# Side-chain substitutions in a minibinder against CyaY

The target is the iron-sulfur cluster assembly protein CyaY from unclassified Gammaproteobacteria.

Target sequence: MIGSKDLSTNSDERWYNSHVDTLLMLIEDRFDDLEEDIDVDGANGQLTLTFSDRSQMVISRQPVQQEIWVAAKSGGFHLKWHTDHWSCAVTGERFSALLNRILGEQAGLKFDVFNPEDGL

Starting minibinder sequence: SAAGAGSAEERRRARYDLGNLILFIKVLKAAGKLSPEYRQSFLDMLRRFEKDPDPEVREKAREAIRELQ

The predicted pose of the binder on its target:
């Protein structure tokens, strides 16, 4: 039941911060568990991944738009929340699918690191 | 008080948010993916930091705007 209690406009911001902080921790932990040589630096609501070819991916919170933004070699992508997952309207990709594609492009991975069950 | 601590934390968060935005733009620029639409959107976002109560944040925002234009 959305907005049924003493919640205000701040309840959307609180939900966004809590949810996105949790997702960023999950993503960082998943990269830390990989054996591949991917450098992950997580701080201040942003993850910076550096691949062996020195290309980068940045995953950044964007609370004003209530979005998650990704910058990668293939471009910039804006993720919006849709009911139960994050997706990019421009590409039609779920967040998990976008991340797996970028990892294939920039790290040469031939397997999915993330899946829909991760809440991405 | 909590209000005072929140204000200090809010100032620290603004510094980090600006630095994060600058890095995001840099990665897109290095990839050759900084479209005119992105450029304008990023300028609008950076201009919000020009009104930050912290003079260091304001100056860093101005520098980023000059580099992006």
């Amino acid at each position: 039941m959305i907005g049924s209690k003493d919640l205000s406009t701040n309840s959307d911001e609180r939900w966004y911060n809590s949810h996105v902080d949790t997702l960023l921790m999950l993503i960082e932990d998943r990269f830390d568990d990989l054996e591949e040589d991917i450098d992950v630096d997580g701080a201040n609501g942003q993850l910076t991944l550096t691949f062996s070819d020195r290309s980068q991916m940045v995953i950044s919170r964007q609370p004003v738009q209530q979005e998650i933004w990704v910058a990668a070699k293939s471009g910039g992508f804006h993720l919006k929340w849709h009911t139960d997952h994050w997706s990019c309207a421009v590409t039609g990709e779920r967040f998990s699918a976008l991340l797996n594609r970028i990892l294939g492009e920039q790290a040469g991975l031939k397997f999915d690191v993330f899946n829909p069950e991760d809440g991405l | 008080s909590a209000a005072g601590a929140g204000s200090a934390e809010e100032r620290r968060r603004a510094r980090y948010d600006l630095g994060n935005l600058i890095l995001f733009i840099k990665v897109l620029k290095a990839a050759g993916k900084l479209s005119p639409e992105y450029r304008q959107s990023f300028l609008d976002m950076l201009r919000r930091f020009e009104k930050d109560p912290d003079p260091e944040v304001r100056e860093k925002a101005r520098e980023a705007i000059r580099e992006l234009q």

All structures and binding outcomes described here come from prediction rather than experiment.

1. Arg48→Lys, in helix 2 of the binder, leaves predicted affinity about the same as that of the starting design, which serves as the reference. The arginine only grazes target Val64, and the lysine makes no persistent contact with the target. The substitution keeps the positive charge and gives up very little, which probably explains its lack of effect. The reference is unchanged.

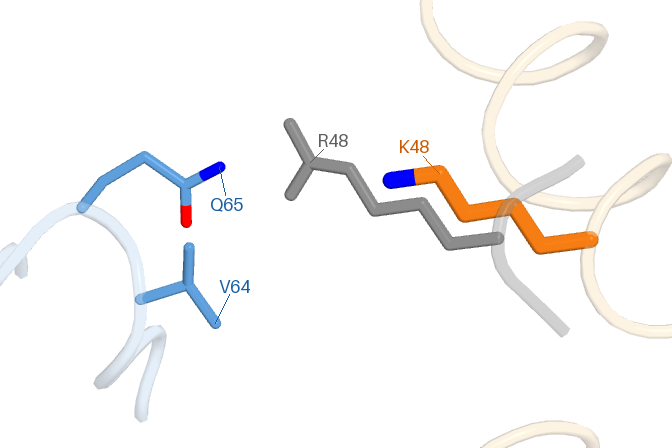
Arg48→Lys near target Val64 and Gln65, with the old side chain in gray, the new one in orange and the target's residues in blue. Throughout, dashed lines are the polar contacts of just the one model drawn; the text goes by what most predictions agree on, which may be fewer bonds.

2. Ala31→Gln, in helix 1, gives a poorer predicted binder. The alanine rests against target Lys73. Glutamine keeps that contact and adds hydrogen bonds to the backbone of target Gln56 and Ala72, while binder Lys33 also reaches Lys73. Elsewhere, however, binder Asn20 loses its hydrogen bond to target Gln46, and binder Val27 loses contact with target Ala71. The new bonds may come at the cost of a poorer fit along the helix, although the contacts do not settle the cause. Alanine is retained.

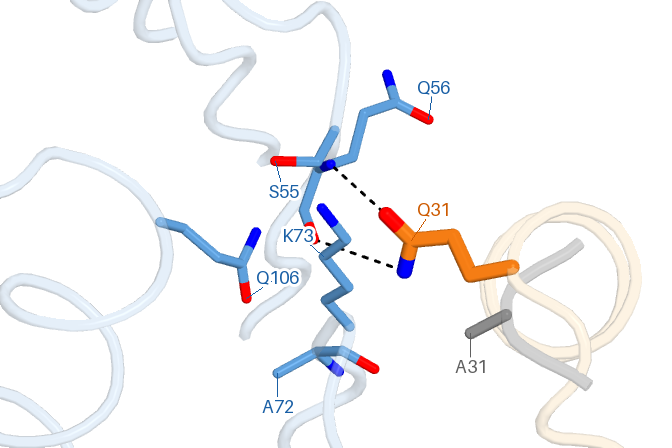
Ala31→Gln with target Ser55, Gln56, Ala72, Lys73 and Gln106.

3. With Met45→Leu, in helix 2, the variant ranks about level with the reference. Both side chains lie against target Trp69, so either of these similarly sized hydrophobic residues seems able to cover the indole ring. The hydrogen bond from binder Asn20 to target Gln46 disappears, as does the contact between binder Tyr38 and target His78, which suggests that neither is essential. The substitution is not carried forward.

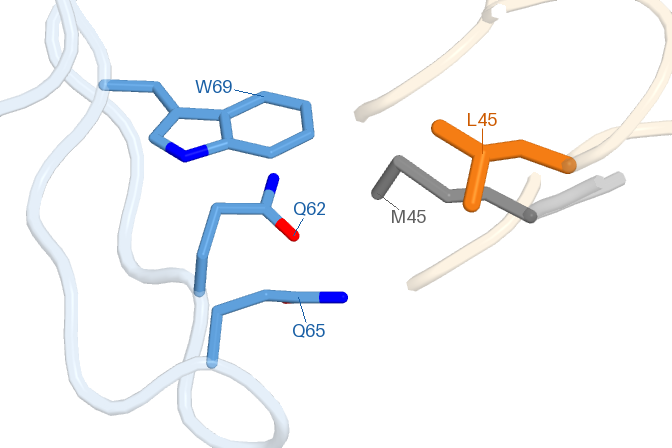
Met45→Leu with target Gln62, Gln65 and Trp69.

4. Phe24→Trp, in helix 1, is computed to be strongly unfavorable. In the reference, the phenyl ring sits on a largely hydrophobic patch of the target's strands, formed by Val58, Ser60, Trp69, Val70 and Ala71. The variant cannot be placed reliably on the target, so there are no new contacts to compare. One plausible inference is that the larger indole does not fit where the phenyl ring does. Phenylalanine stays.

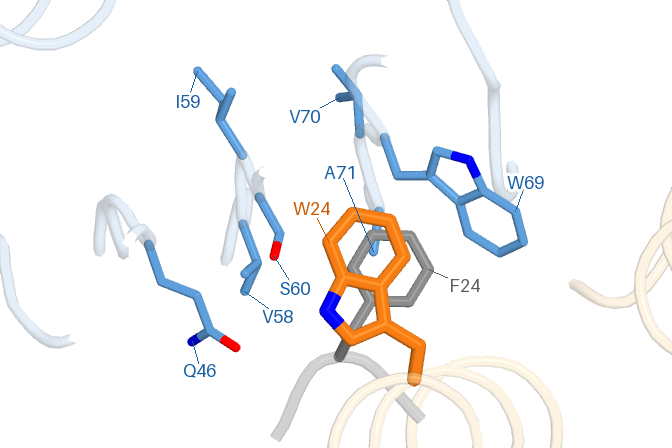
Phe24→Trp with target Gln46, Val58, Ile59, Ser60, Trp69, Val70 and Ala71.

5. Arg48→Asn makes no appreciable difference to predicted affinity. The short, neutral amide forms no lasting contact with the target, and the arginine's faint touch on target Val64 is lost. Taken with the lysine variant, this suggests that neither length nor positive charge matters much at this helix 2 position. The starting design remains the reference.

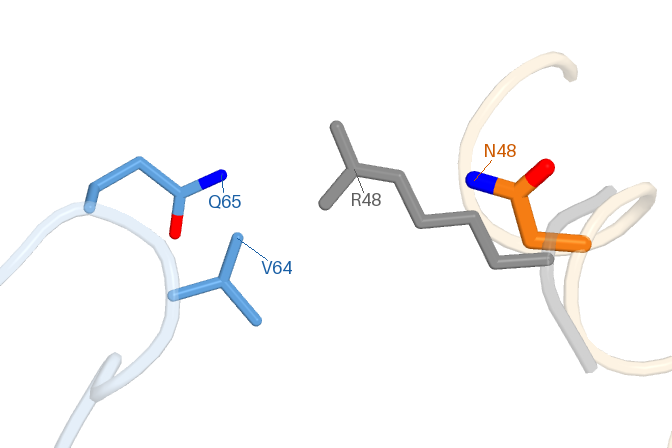
Arg48→Asn near target Val64 and Gln65.

6. Asp17→Glu, in helix 1, yields a better predicted binder. Neither residue makes a sustained contact with the target, so the contacts do not explain the gain. The charge is the same, but glutamate is longer by a methylene group and is generally better suited to a helix. It might therefore steady the helix that faces the target, though this is conjecture. This variant becomes the reference.

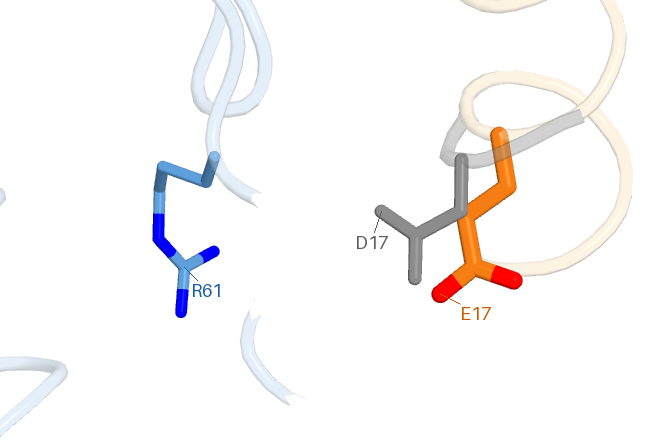
Asp17→Glu near target Arg61.

7. Predicted affinity is higher with Leu23→Lys, also in helix 1. The leucine lies against target Thr48 and Val58. Lysine gives up Thr48, stays against Val58 and forms a hydrogen bond to target Gln56. Its hydrocarbon stem can cover a nonpolar residue while its amino group reaches a polar one, a combination that appears to suit this mixed surface. The reference now carries Asp17→Glu/Leu23→Lys.

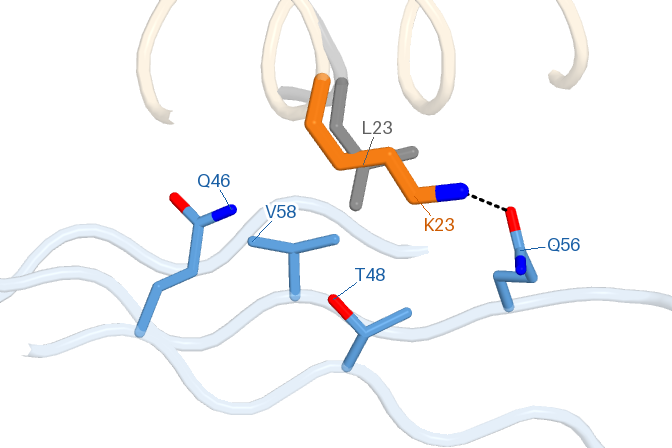
Leu23→Lys with target Gln46, Thr48, Gln56 and Val58.

8. The Ala31→Tyr variant ranks about the same as the reference. Tyrosine keeps the alanine's contact with target Lys73, adds one with Ala72 and hydrogen-bonds to the backbone of Gln56. Binder Tyr38 and Phe42 gain contacts with target His78 and Trp69, respectively, while binder Val27 loses touch with Gln56. There is evidently room for a large residue here, so bulk alone is unlikely to explain the glutamine result. In neither variant do the added contacts bring a predicted gain, and alanine is kept.

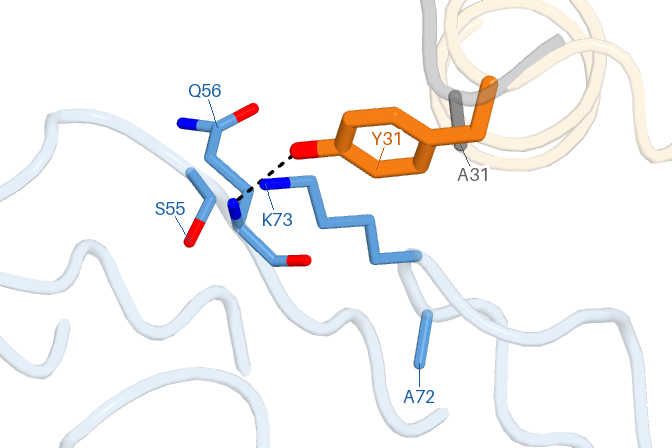
Ala31→Tyr with target Ser55, Gln56, Ala72 and Lys73.

9. Tyr38→Ile, in helix 2, is computed to be roughly neutral. The tyrosine rests on target Gly76 and hydrogen-bonds to its backbone, whereas the shorter, nonpolar isoleucine has no consistent contact with the target. Since both interactions can be lost without evident cost, they probably contribute little. An exposed hydrogen bond often does no more than replace one made with water. The reference keeps its tyrosine.

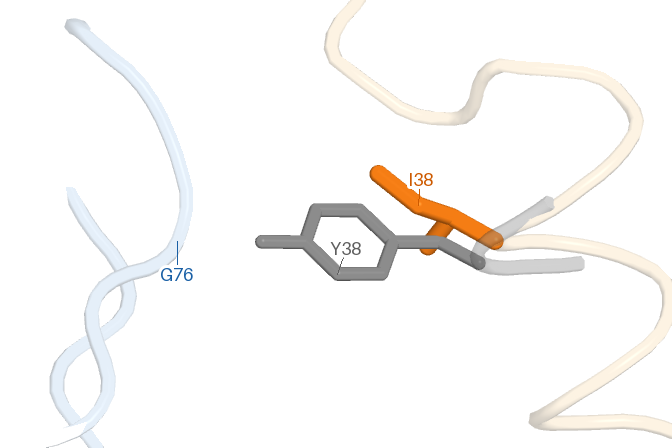
Tyr38→Ile with target Gly76.

10. Asn20→Met, in helix 1, ranks far worse. The asparagine hydrogen-bonds to the backbone of target Asn44, in a loop, and lies against Gln46. Methionine spreads across target Asn44, Gly45 and Gln46, with a backbone hydrogen bond to Gln46, and binder Phe42 gains contact with target Trp69. The bond to the Asn44 backbone, however, is gone. The loop seems to need a short polar partner, and broader coverage by a longer, nonpolar chain does not compensate. Asparagine is retained.

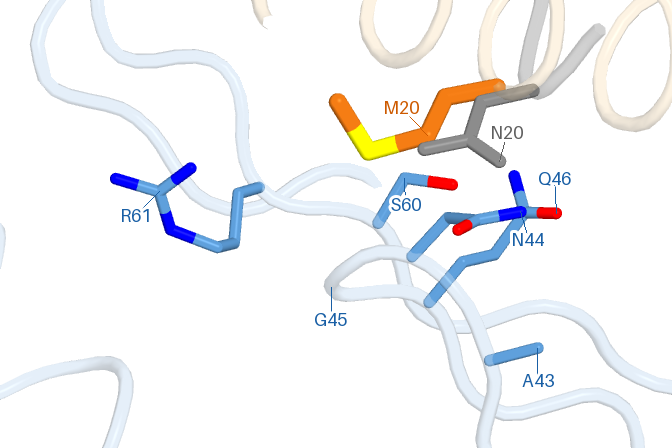
Asn20→Met with target Ala43, Asn44, Gly45, Gln46, Ser60 and Arg61.

11. Predicted affinity is lower with Phe24→Leu. In the current reference, the phenyl ring contacts target Val58, Trp69, Val70 and Ala71. Leucine keeps Val58 and Trp69 and picks up Ser60, but no longer reaches Val70 or Ala71. Binder Phe42 also comes into contact with Trp69. The smaller, branched side chain probably fills the patch less well than a flat ring, and it is not adopted.

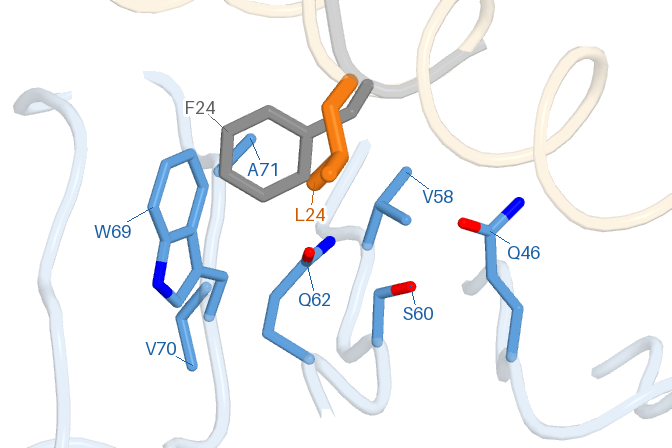
Phe24→Leu with target Gln46, Val58, Ser60, Gln62, Trp69, Val70 and Ala71.

12. Tyr16→Asn, in helix 1, produces a predicted binder comparable to the reference. The tyrosine leans against target Asn44, and the asparagine preserves that contact while adding a hydrogen bond to the same residue. The new bond may offset the loss of ring surface, or the position may simply contribute little. The reference stands.

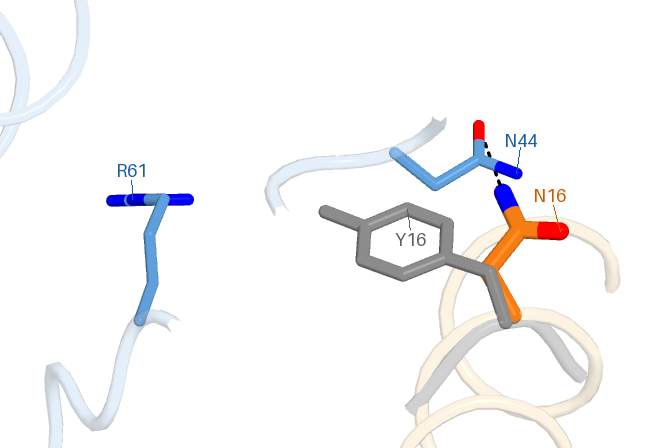
Tyr16→Asn with target Asn44 and Arg61.

13. Phe24→Met is computed to be unfavorable. Methionine touches all of the phenylalanine's target partners, Val58, Trp69, Val70 and Ala71, as well as Ser60, and binder Phe42 again meets Trp69. Reaching the same residues is therefore not enough. A rigid aromatic ring probably matches this surface more closely than a flexible chain, and it gives up less freedom of movement on binding. Phenylalanine remains in place.

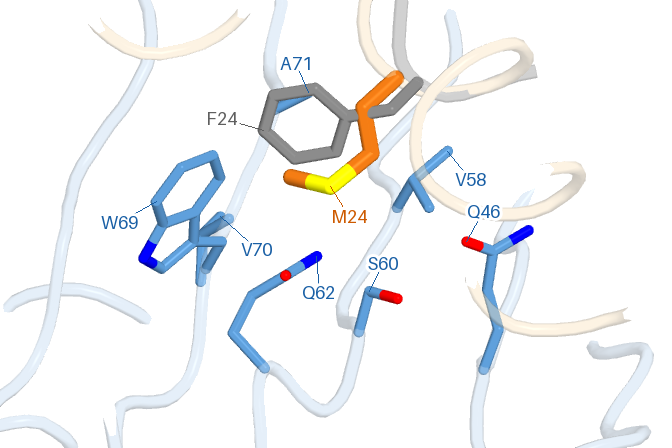
Phe24→Met with target Gln46, Val58, Ser60, Gln62, Trp69, Val70 and Ala71.

14. Phe24→Trp, now made in the Asp17→Glu/Leu23→Lys background, again gives a much poorer predicted binder. This time the variant can be placed on the target. The indole keeps the contacts with target Val58, Trp69, Val70 and Ala71 and extends to Gly76 and His78, while binder Lys23 gains contact with target Gln46. Despite this wider reach, the larger ring may prevent the helix from seating well. Together with the leucine and methionine variants, the result points to a requirement for shape as well as hydrophobicity. The reference is unchanged.

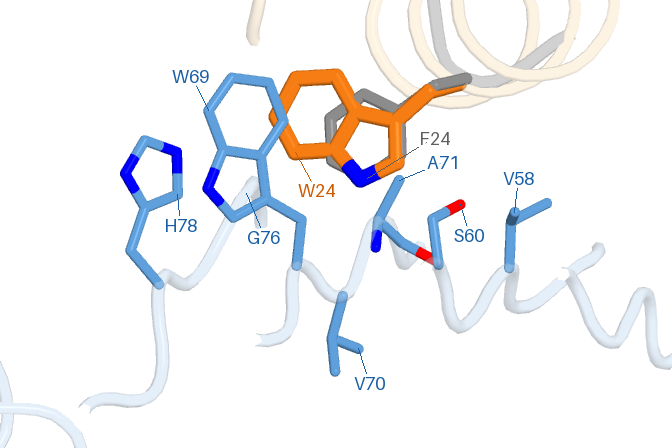
Phe24→Trp with target Val58, Ser60, Trp69, Val70, Ala71, Gly76 and His78.

15. With Asn20→Glu, predicted affinity is far lower. No trustworthy bound arrangement emerges, so the explanation rests on the asparagine, which bonds to the backbone of target Asn44 and lies against Gln46. Glutamate is longer and negatively charged, and its carboxylate cannot donate a hydrogen bond. As with methionine, the loss of a compact amide beside the target loop is a likely cause. The substitution is discarded.

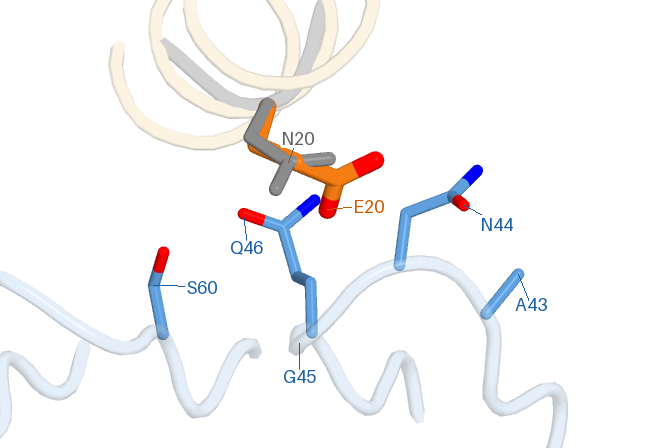
Asn20→Glu, with the variant laid onto the reference's pose, beside target Ala43, Asn44, Gly45, Gln46 and Ser60.

16. Leu28→Val, in helix 1, ranks much worse than the reference. Leucine reaches target Ala71 and Gly75, whereas valine only brushes Ala71. These small target residues offer little side chain to meet the binder, so the binder probably has to supply the length needed to close the gap. Valine's branching near the backbone also makes it less suited to a helix. Leucine is kept.

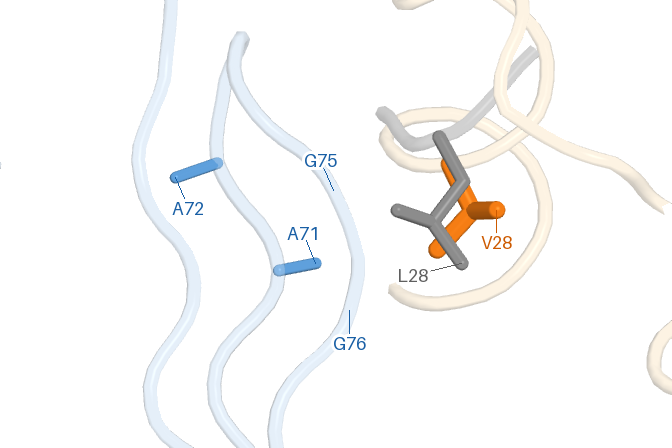
Leu28→Val with target Ala71, Ala72, Gly75 and Gly76.

The best design overall is the variant from paragraph 7, carrying Asp17→Glu/Leu23→Lys. It ranks better than the starting design, and its interface is predicted with confidence.

Final sequence: SAAGAGSAEERRRARYELGNLIKFIKVLKAAGKLSPEYRQSFLDMLRRFEKDPDPEVREKAREAIRELQ

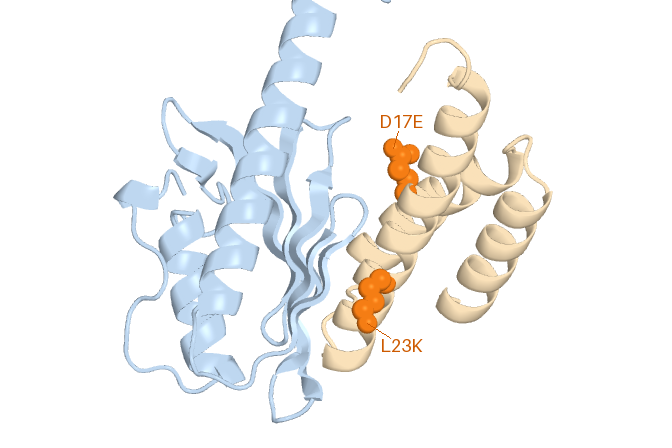
The whole final complex, with the target in pale blue, the binder in pale orange and the side chains that differ from the start as orange spheres.

Against CyaY, the predictions favor an interface carried mainly by binder helix 1. Position 24 is best served by phenylalanine, lying over target Val58, Trp69, Val70 and Ala71. Position 28 favors the reach of leucine toward target Ala71 and Gly75, and position 20 the short amide of asparagine, bonded to the backbone of target Asn44. At position 23, lysine is preferred to leucine, apparently because it both covers target Val58 and bonds to Gln56. Glutamate is preferred to aspartate at position 17, for reasons the contacts do not reveal.

Binder positions 16, 38, 45 and 48 tolerate the replacements tried, and alanine suffices at position 31. Binder Val27 and Lys33 also contact the target, but their importance is untested. The predictions argue most strongly against tryptophan at position 24, methionine or glutamate at 20, and valine at 28. They also disfavor leucine or methionine at 24 and glutamine at 31. On this surface, they favor side chains of well-matched shape and polarity over those that merely touch more of the target.